# Mutating a minibinder against a peptide chain release factor-like protein

The target was a peptide chain release factor-like protein from a Planctomycetota bacterium.

Target sequence: MHPSCLPLDKLEQQCRWSFSRASGPGGQHRNKVETAATIEHLASGIRASASEERSQQRNRQVAVHRLRCALAVDYRGSSEEEGSGKGGKPTPSAEELAPSPGGSELWQKYCLSGRIRISETNEHFPSLLAELFGAVMADGLDLSKTAERLGTTSTQLVKFFSIYPPALVRINQGLVEQGFSPRVAASKR

Starting binder: DEETKKILKKYLKTAKKYQKEMPDNEIIRYVLEQLEKAIKKGDAKKAKIFYKIIVAYYKYYKQ

Backbone model:
Amino acid sequence: MHPSCLPLDKLEQQCRWSFSRASGPGGQHRNKVETAATIEHLASGIRASASEERSQQRNRQVAVHRLRCALAVDYRGSSEEEGSGKGGKPTPSAEELAPSPGGSELWQKYCLSGRIRISETNEHFPSLLAELFGAVMADGLDLSKTAERLGTTSTQLVKFFSIYPPALVRINQGLVEQGFSPRVAASKR
Amino acid sequence: DEETKKILKKYLKTAKKYQKEMPDNEIIRYVLEQLEKAIKKGDAKKAKIFYKIIVAYYKYYKQ
């Protein structure tokens, strides 16, 4: 299972926390102990931090959310069981990991009538990001192909990925490498 | 090589101008960071790709 989708306790077992004083305006926060939180996924070295909340607990929650999103885009680890040495069925390729034509149960919850409706702060956003990003990569960055089998549109997918800019930029990096124009989405406040 | 370095310097100068004109645009800021990282690593191919991306975003948002 992709680490961005693990329950919090399982994810934390793969990670290391570090804490520090929040920097920036309000240097009078020296009496506030270590409210800034950084979490690192040890196997990949992928890290995320948060320092903008008033408490360490809230910053930990934000940092975990950011880590899950970063993992959804950047993690391509051995969780796909390549080279594990276990007998039996071969590990499916990323293309074979794509769910049935309606997507996963999570996807079906947030894609209604072809429209994807979820906010970045929703606790399930990183898992959905991992699924959709993985599906696009498995389809060779053919957004129309991915959209068709998931019951949505490429415009909806681009709009979804624009919620987390590193995802859309990574897709555009691949598109430009293939000789296509980058995809853009309107920035709304 | 030296010709490549000149081109990348021009790309970075232009990209920084774009970010300065749109300081609150998160996507522009992120792509500039990626361009800077690629140049620092000497990855001219990636740097050129990120330049194309930031140009596309800039043109879209300027309209």

All the structures and outcomes here came from computational prediction, not measurement, and real binding may differ.

## K46Q

We begin with K46Q, which left predicted binding about the same. K46, on the binder's third helix, had only grazed the target's Q173. Glutamine hydrogen-bonded to both Q173 and E177, but the binder's Y57 lost its bond to the backbone of target R183. New hydrogen bonds did not add up to a gain, and the starting design remained our template.

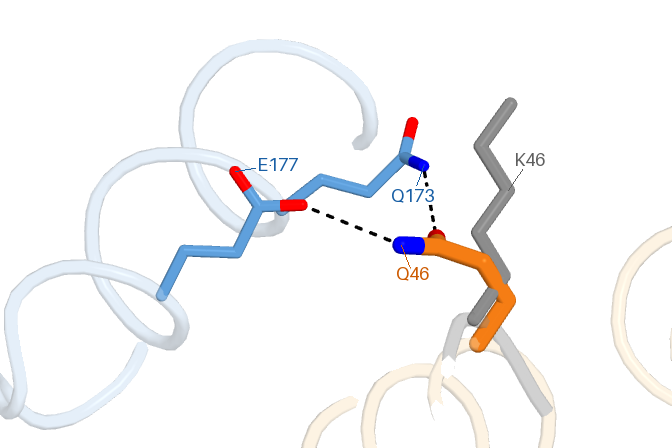
K46Q beside target Q173 and E177, with the old side chain gray, the new one orange and target residues blue. Each close-up shows one of several predicted models, with close polar atoms joined by dashes; some don't hold up in repeat predictions, and the text doesn't count them.

## V31N/A56G/Y60R

V31N/A56G/Y60R was a far poorer predicted binder, and could not be placed reliably on the target. In the template, V31 on helix 2 had rested against target V169. On helix 3, A56 had met the target's P182, while Y60 lay along V184 and A185 and hydrogen-bonded to the A186 backbone. Each mutation removed nonpolar surface, which may explain the result, though we cannot single one out.

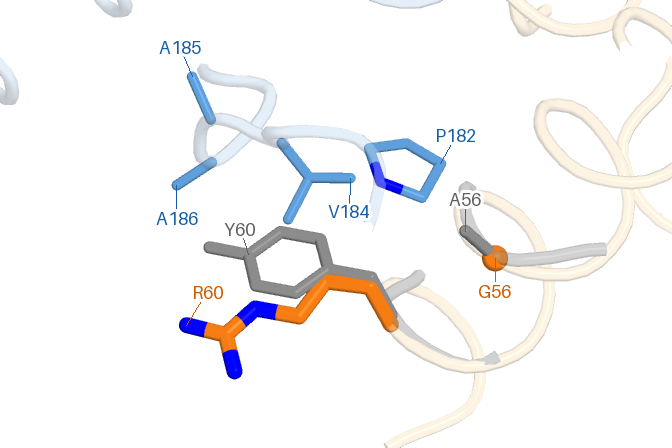
Y60R and A56G, laid onto the template's pose, with target P182, V184, A185 and A186.

## A56L

With A56L alone, we got a poorer predicted binder. Leucine kept alanine's contact with target P182 and reached V184 as well. Elsewhere, however, binder I53 came away from target Q173, and binder Y61 lost its hydrogen bond to the A185 backbone. Leucine was perhaps too bulky to fit without disturbing the rest of the helix.

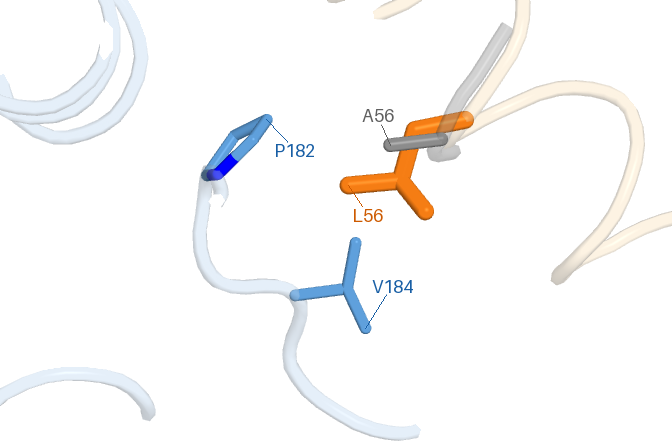
A56L next to target P182 and V184.

## E26Y/I49T/A56G

E26Y/I49T/A56G also came out as a poorer predicted binder. On helix 2, tyrosine settled against target P165, which glutamate had only brushed. On helix 3, threonine kept I49's contacts with target Q173 and V176 but not E177, and glycine hardly reached P182. The binder's Y57 also lost its bond to target R183. Thinner packing along helix 3, together with glycine's flexibility, may have outweighed the new contact.

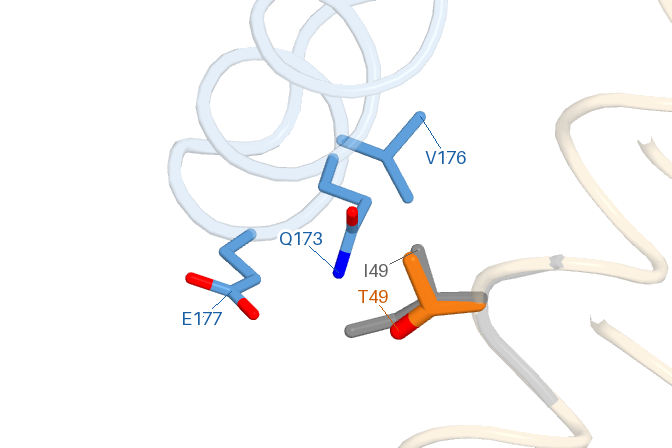
I49T with target Q173, V176 and E177.

## Y57H

Y57H gave a better predicted binder and became the template. This tyrosine on helix 3 had hydrogen-bonded to target N172 and the R183 backbone, and leaned on V184. Histidine kept only the V184 contact. So why the improvement? The contacts do not tell us, although a smaller ring might sit more comfortably against this target loop.

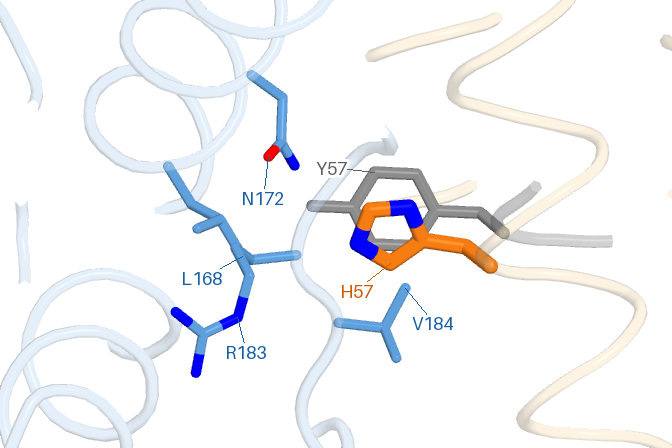
Y57H among target L168, N172, R183 and V184.

## D24Q/Y30D/I53V

Against that new template, D24Q/Y30D/I53V was a much poorer predicted binder, with no trustworthy placement. The binder's loop residue D24 had barely reached target R189, but the other two positions were well engaged. Y30 on helix 2 had covered the target's P165, P166 and V169, and I53 on helix 3 had sat against N172, Q173 and P182. Putting a charge on a nonpolar patch while shortening a central side chain was plausibly too costly.

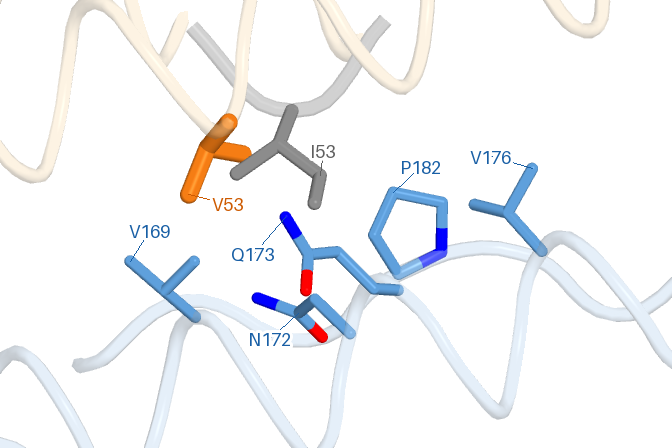
I53V with target V169, N172, Q173, V176 and P182.

## I53L

I53L, on its own, made a poorer predicted binder. Leucine still met target N172 and P182 but lost Q173, and the binder's A56 slipped off P182. Leucine and isoleucine are the same size and differ in where they branch, so this site appeared to be sensitive to shape.

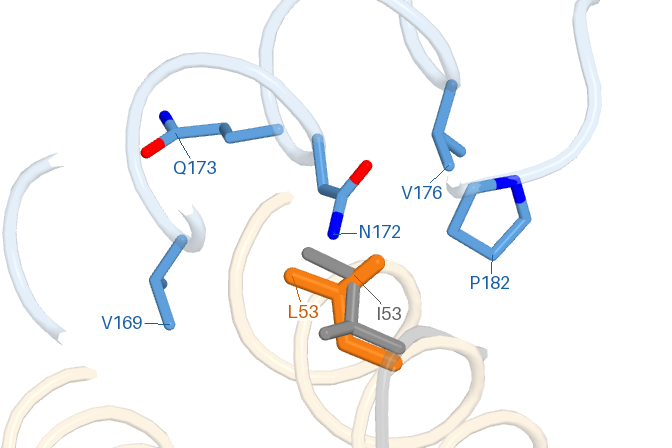
I53L surrounded by target V169, N172, Q173, V176 and P182.

## K46M

Predicted binding was essentially unchanged by K46M, and the template stayed. Methionine lay against target Q173, which lysine had only skimmed, while the binder's F50 lost its contact with that same residue. One contact seems simply to have replaced another.

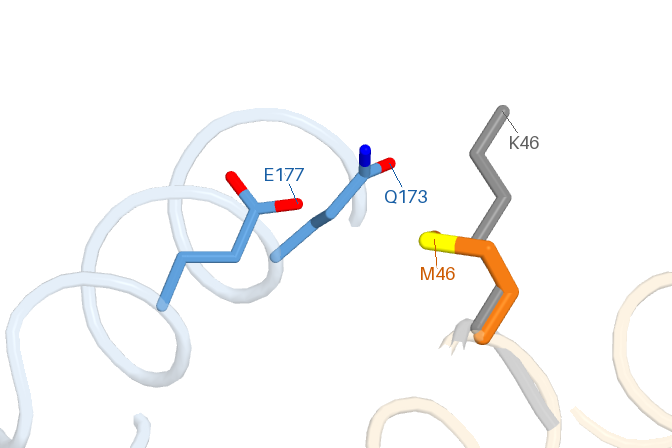
K46M near target Q173 and E177.

## E26F/I53L/A56S

The mutant E26F/I53L/A56S was a far poorer predicted binder. Phenylalanine made fuller contact with target P165 than glutamate had, and binder I27 picked up target S187. But leucine again missed Q173, and serine scarcely touched P182, where alanine had rested. The drop exceeded that for I53L alone, suggesting a further cost from one or both of the other mutations.

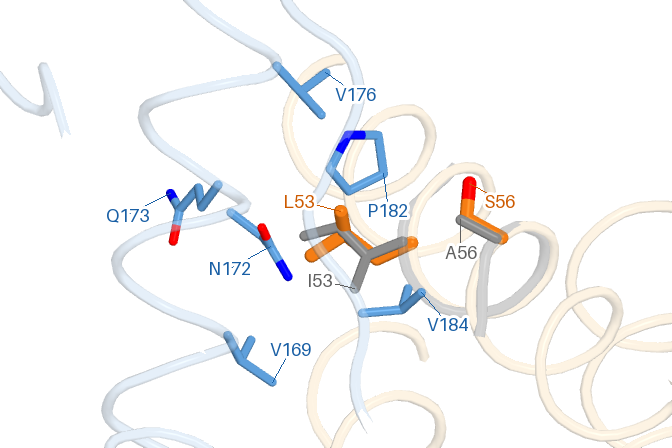
I53L and A56S with target V169, N172, Q173, V176, P182 and V184.

## I53T

I53T was a much poorer predicted binder, and here we can pin the loss on one mutation. Threonine lost target Q173 and made only glancing contact with N172 and P182. It branches like isoleucine but is shorter and polar. Taken with I53L, this suggested that the site needed nonpolar bulk as well as the proper shape.

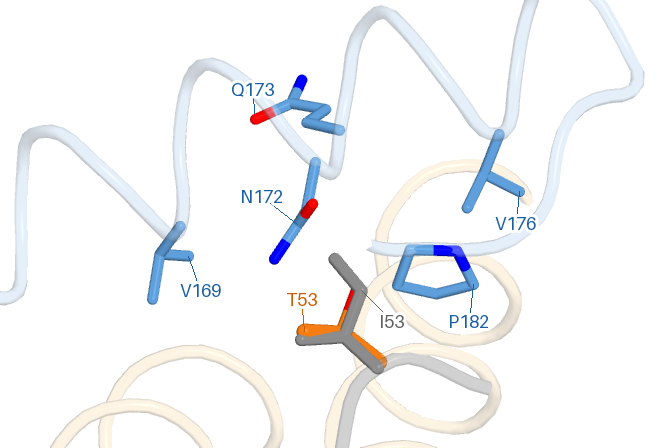
I53T facing target V169, N172, Q173, V176 and P182.

## V31F/H57Y/Y60L

For V31F/H57Y/Y60L, we saw a far poorer predicted binder whose position on the target was uncertain. V31 had touched target V169, H57 had met V184, and Y60 had stretched from V184 to A186. Restoring tyrosine at 57 undid the earlier gain. Phenylalanine may also have crowded V169, and leucine may have covered less of the loop, but these effects were not separated.

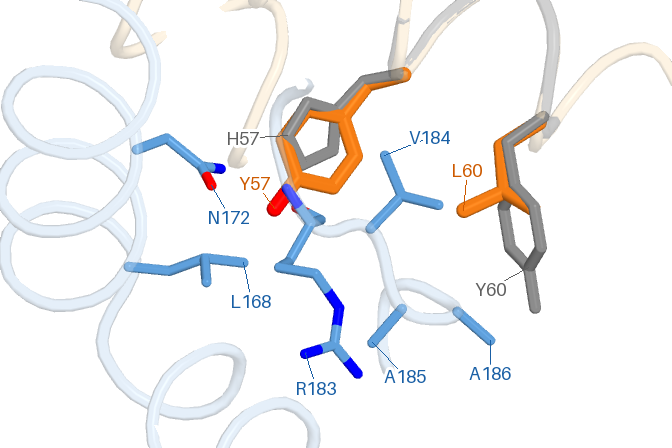
Y60L and H57Y, superimposed on the template's pose, with target L168, N172, R183, V184, A185 and A186.

## K41R

K41R was neither a better nor a poorer predicted binder, so it was not kept. Neither lysine nor arginine at this helix 2 position made lasting contact with the target, and the charge stayed the same.

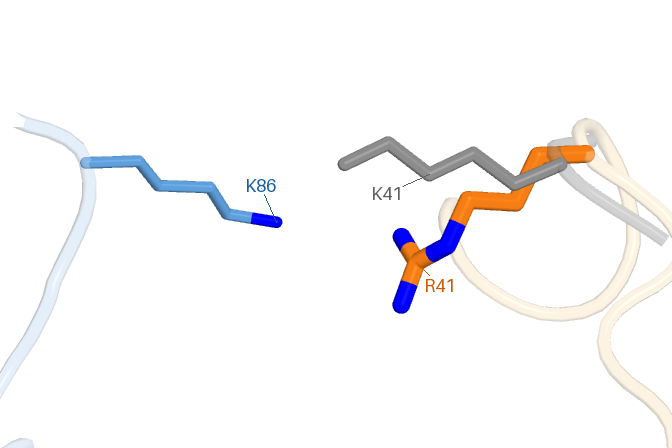
K41R shown with target K86.

## K46L/I49R/Y61R

K46L/I49R/Y61R yielded a far poorer predicted binder, with no dependable arrangement of the complex. K46 had been marginal, but I49 had lain against target Q173, V176 and E177. Y61 had bonded to the target's A185 backbone and touched A186 and S187. Since position 46 had tolerated other residues, the two arginines are the likelier cause, each bringing a charge to a packed surface.

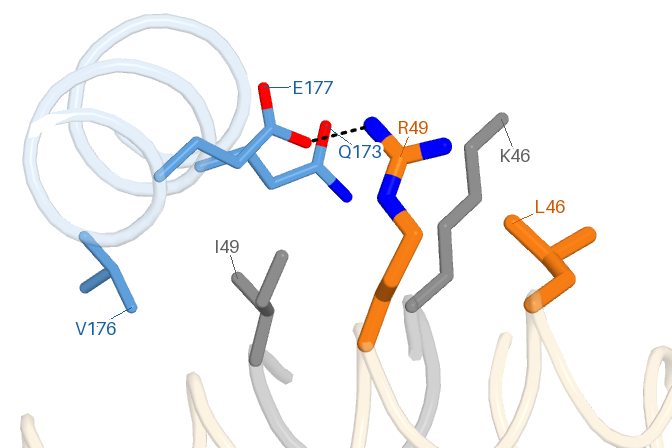
I49R and K46L beside target Q173, V176 and E177.

## K46R/I53L/Y61L

K46R/I53L/Y61L was a poorer predicted binder. Arginine, like lysine, only grazed target Q173. I53L repeated its pattern, losing Q173 while binder A56 left P182. Leucine at 61 kept target A186 but gave up S187 and the hydrogen bond to A185. Because I53L was unfavorable by itself, we learn little about the other two mutations.

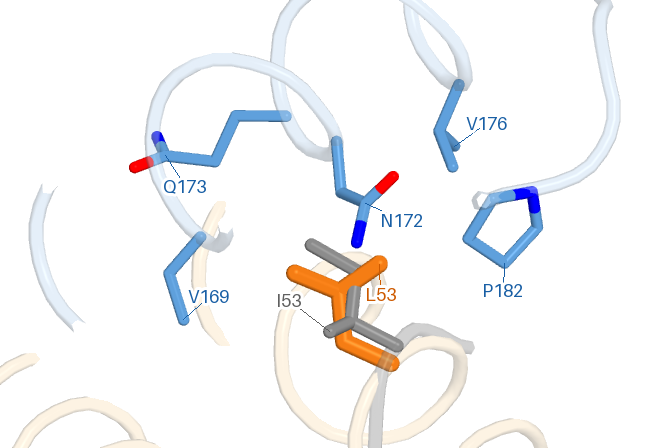
I53L with target V169, N172, Q173, V176 and P182.

## N25A

N25A made no appreciable difference to predicted binding and was not carried forward. This binder loop residue gave up a faint contact with target S187. Nearby, binder E26 settled onto target P165, and I27 onto L168 and V169, without any net benefit.

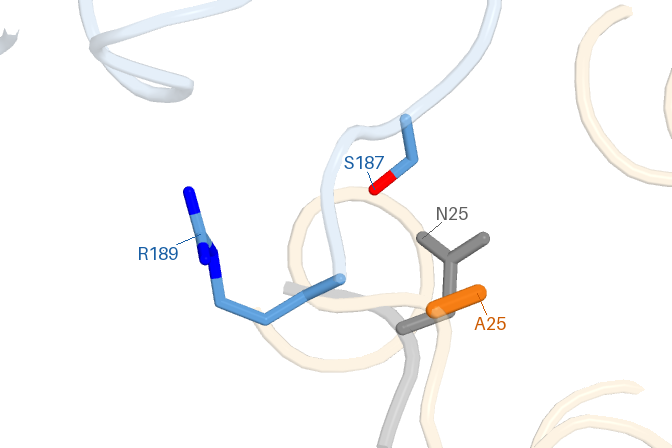
N25A near target S187 and R189.

## E26R/I49V/A56V

E26R/I49V/A56V was a better predicted binder and replaced the template. Where glutamate had only brushed target P165, arginine lay against it, formed a salt bridge with E120 and hydrogen-bonded to the I163 backbone. Valine at 49 kept target Q173 and V176 while releasing E177, and valine at 56 held on to P182. Binder I27 gained target L168 and K52 gained V176 and P182, while Y60 lost A185.

Reversing the charge near the target's E120 is an attractive explanation, but the three mutations arrived together, so none can claim the credit.

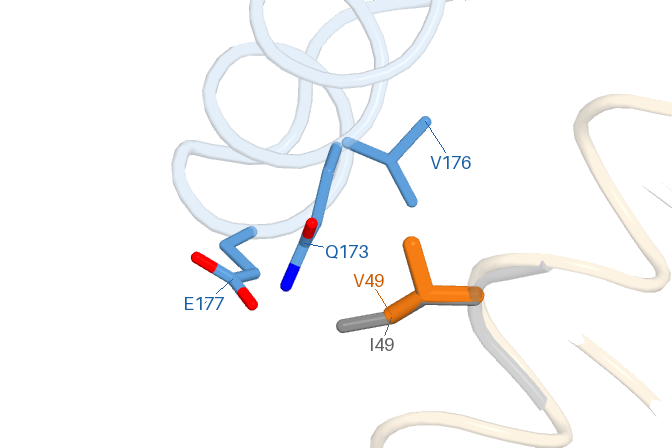
I49V against target Q173, V176 and E177.

## The resulting design

The best design overall carried E26R/I49V/A56V/Y57H. It was a far better predicted binder than the start, with a confidently modelled interface, in which H57 now hydrogen-bonded to the backbone of target R183.

Final binder: DEETKKILKKYLKTAKKYQKEMPDNRIIRYVLEQLEKAIKKGDAKKAKVFYKIIVVHYKYYKQ

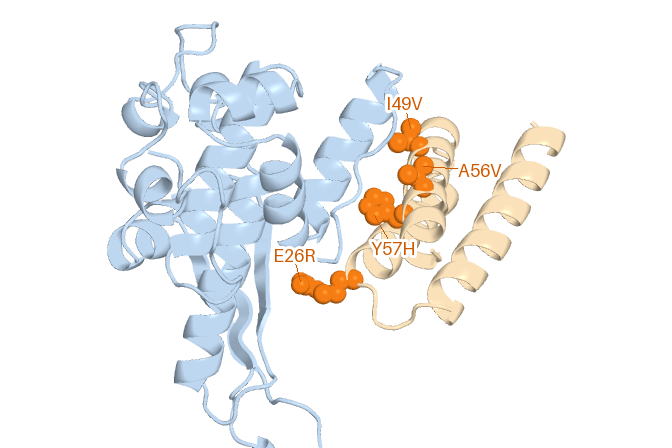
The whole final complex, with the target pale blue, the binder pale orange and the side chains that differ from the start as orange spheres.

## What this target wants

So what did the predictions favor? First, nonpolar cover for the target's helical surface from P165 to V176, supplied by I27, Y30 and V31 on binder helix 2, and by V49, F50 and the long side chain of K52 on helix 3. Position 53, wedged against target N172 and P182, gave the clearest lesson: isoleucine was preferred to both leucine and threonine.

Second, they favored a close fit along the target loop from P182 to A186. That meant a compact nonpolar residue at binder position 56, alanine or valine rather than leucine, and histidine rather than tyrosine at 57. The best design retained tyrosines at 60 and 61 and placed arginine at 26 beside target E120, though none of these was tested alone.

The predictions argued against charged or small polar residues at the packed binder positions 30, 31, 49, 53, 56, 60 and 61, with the caution that most of that evidence came from combined mutations. Single changes at 25, 41 and 46 brought little, even when they added contacts. On this target, predicted binding seemed to depend more on how well the central side chains fitted.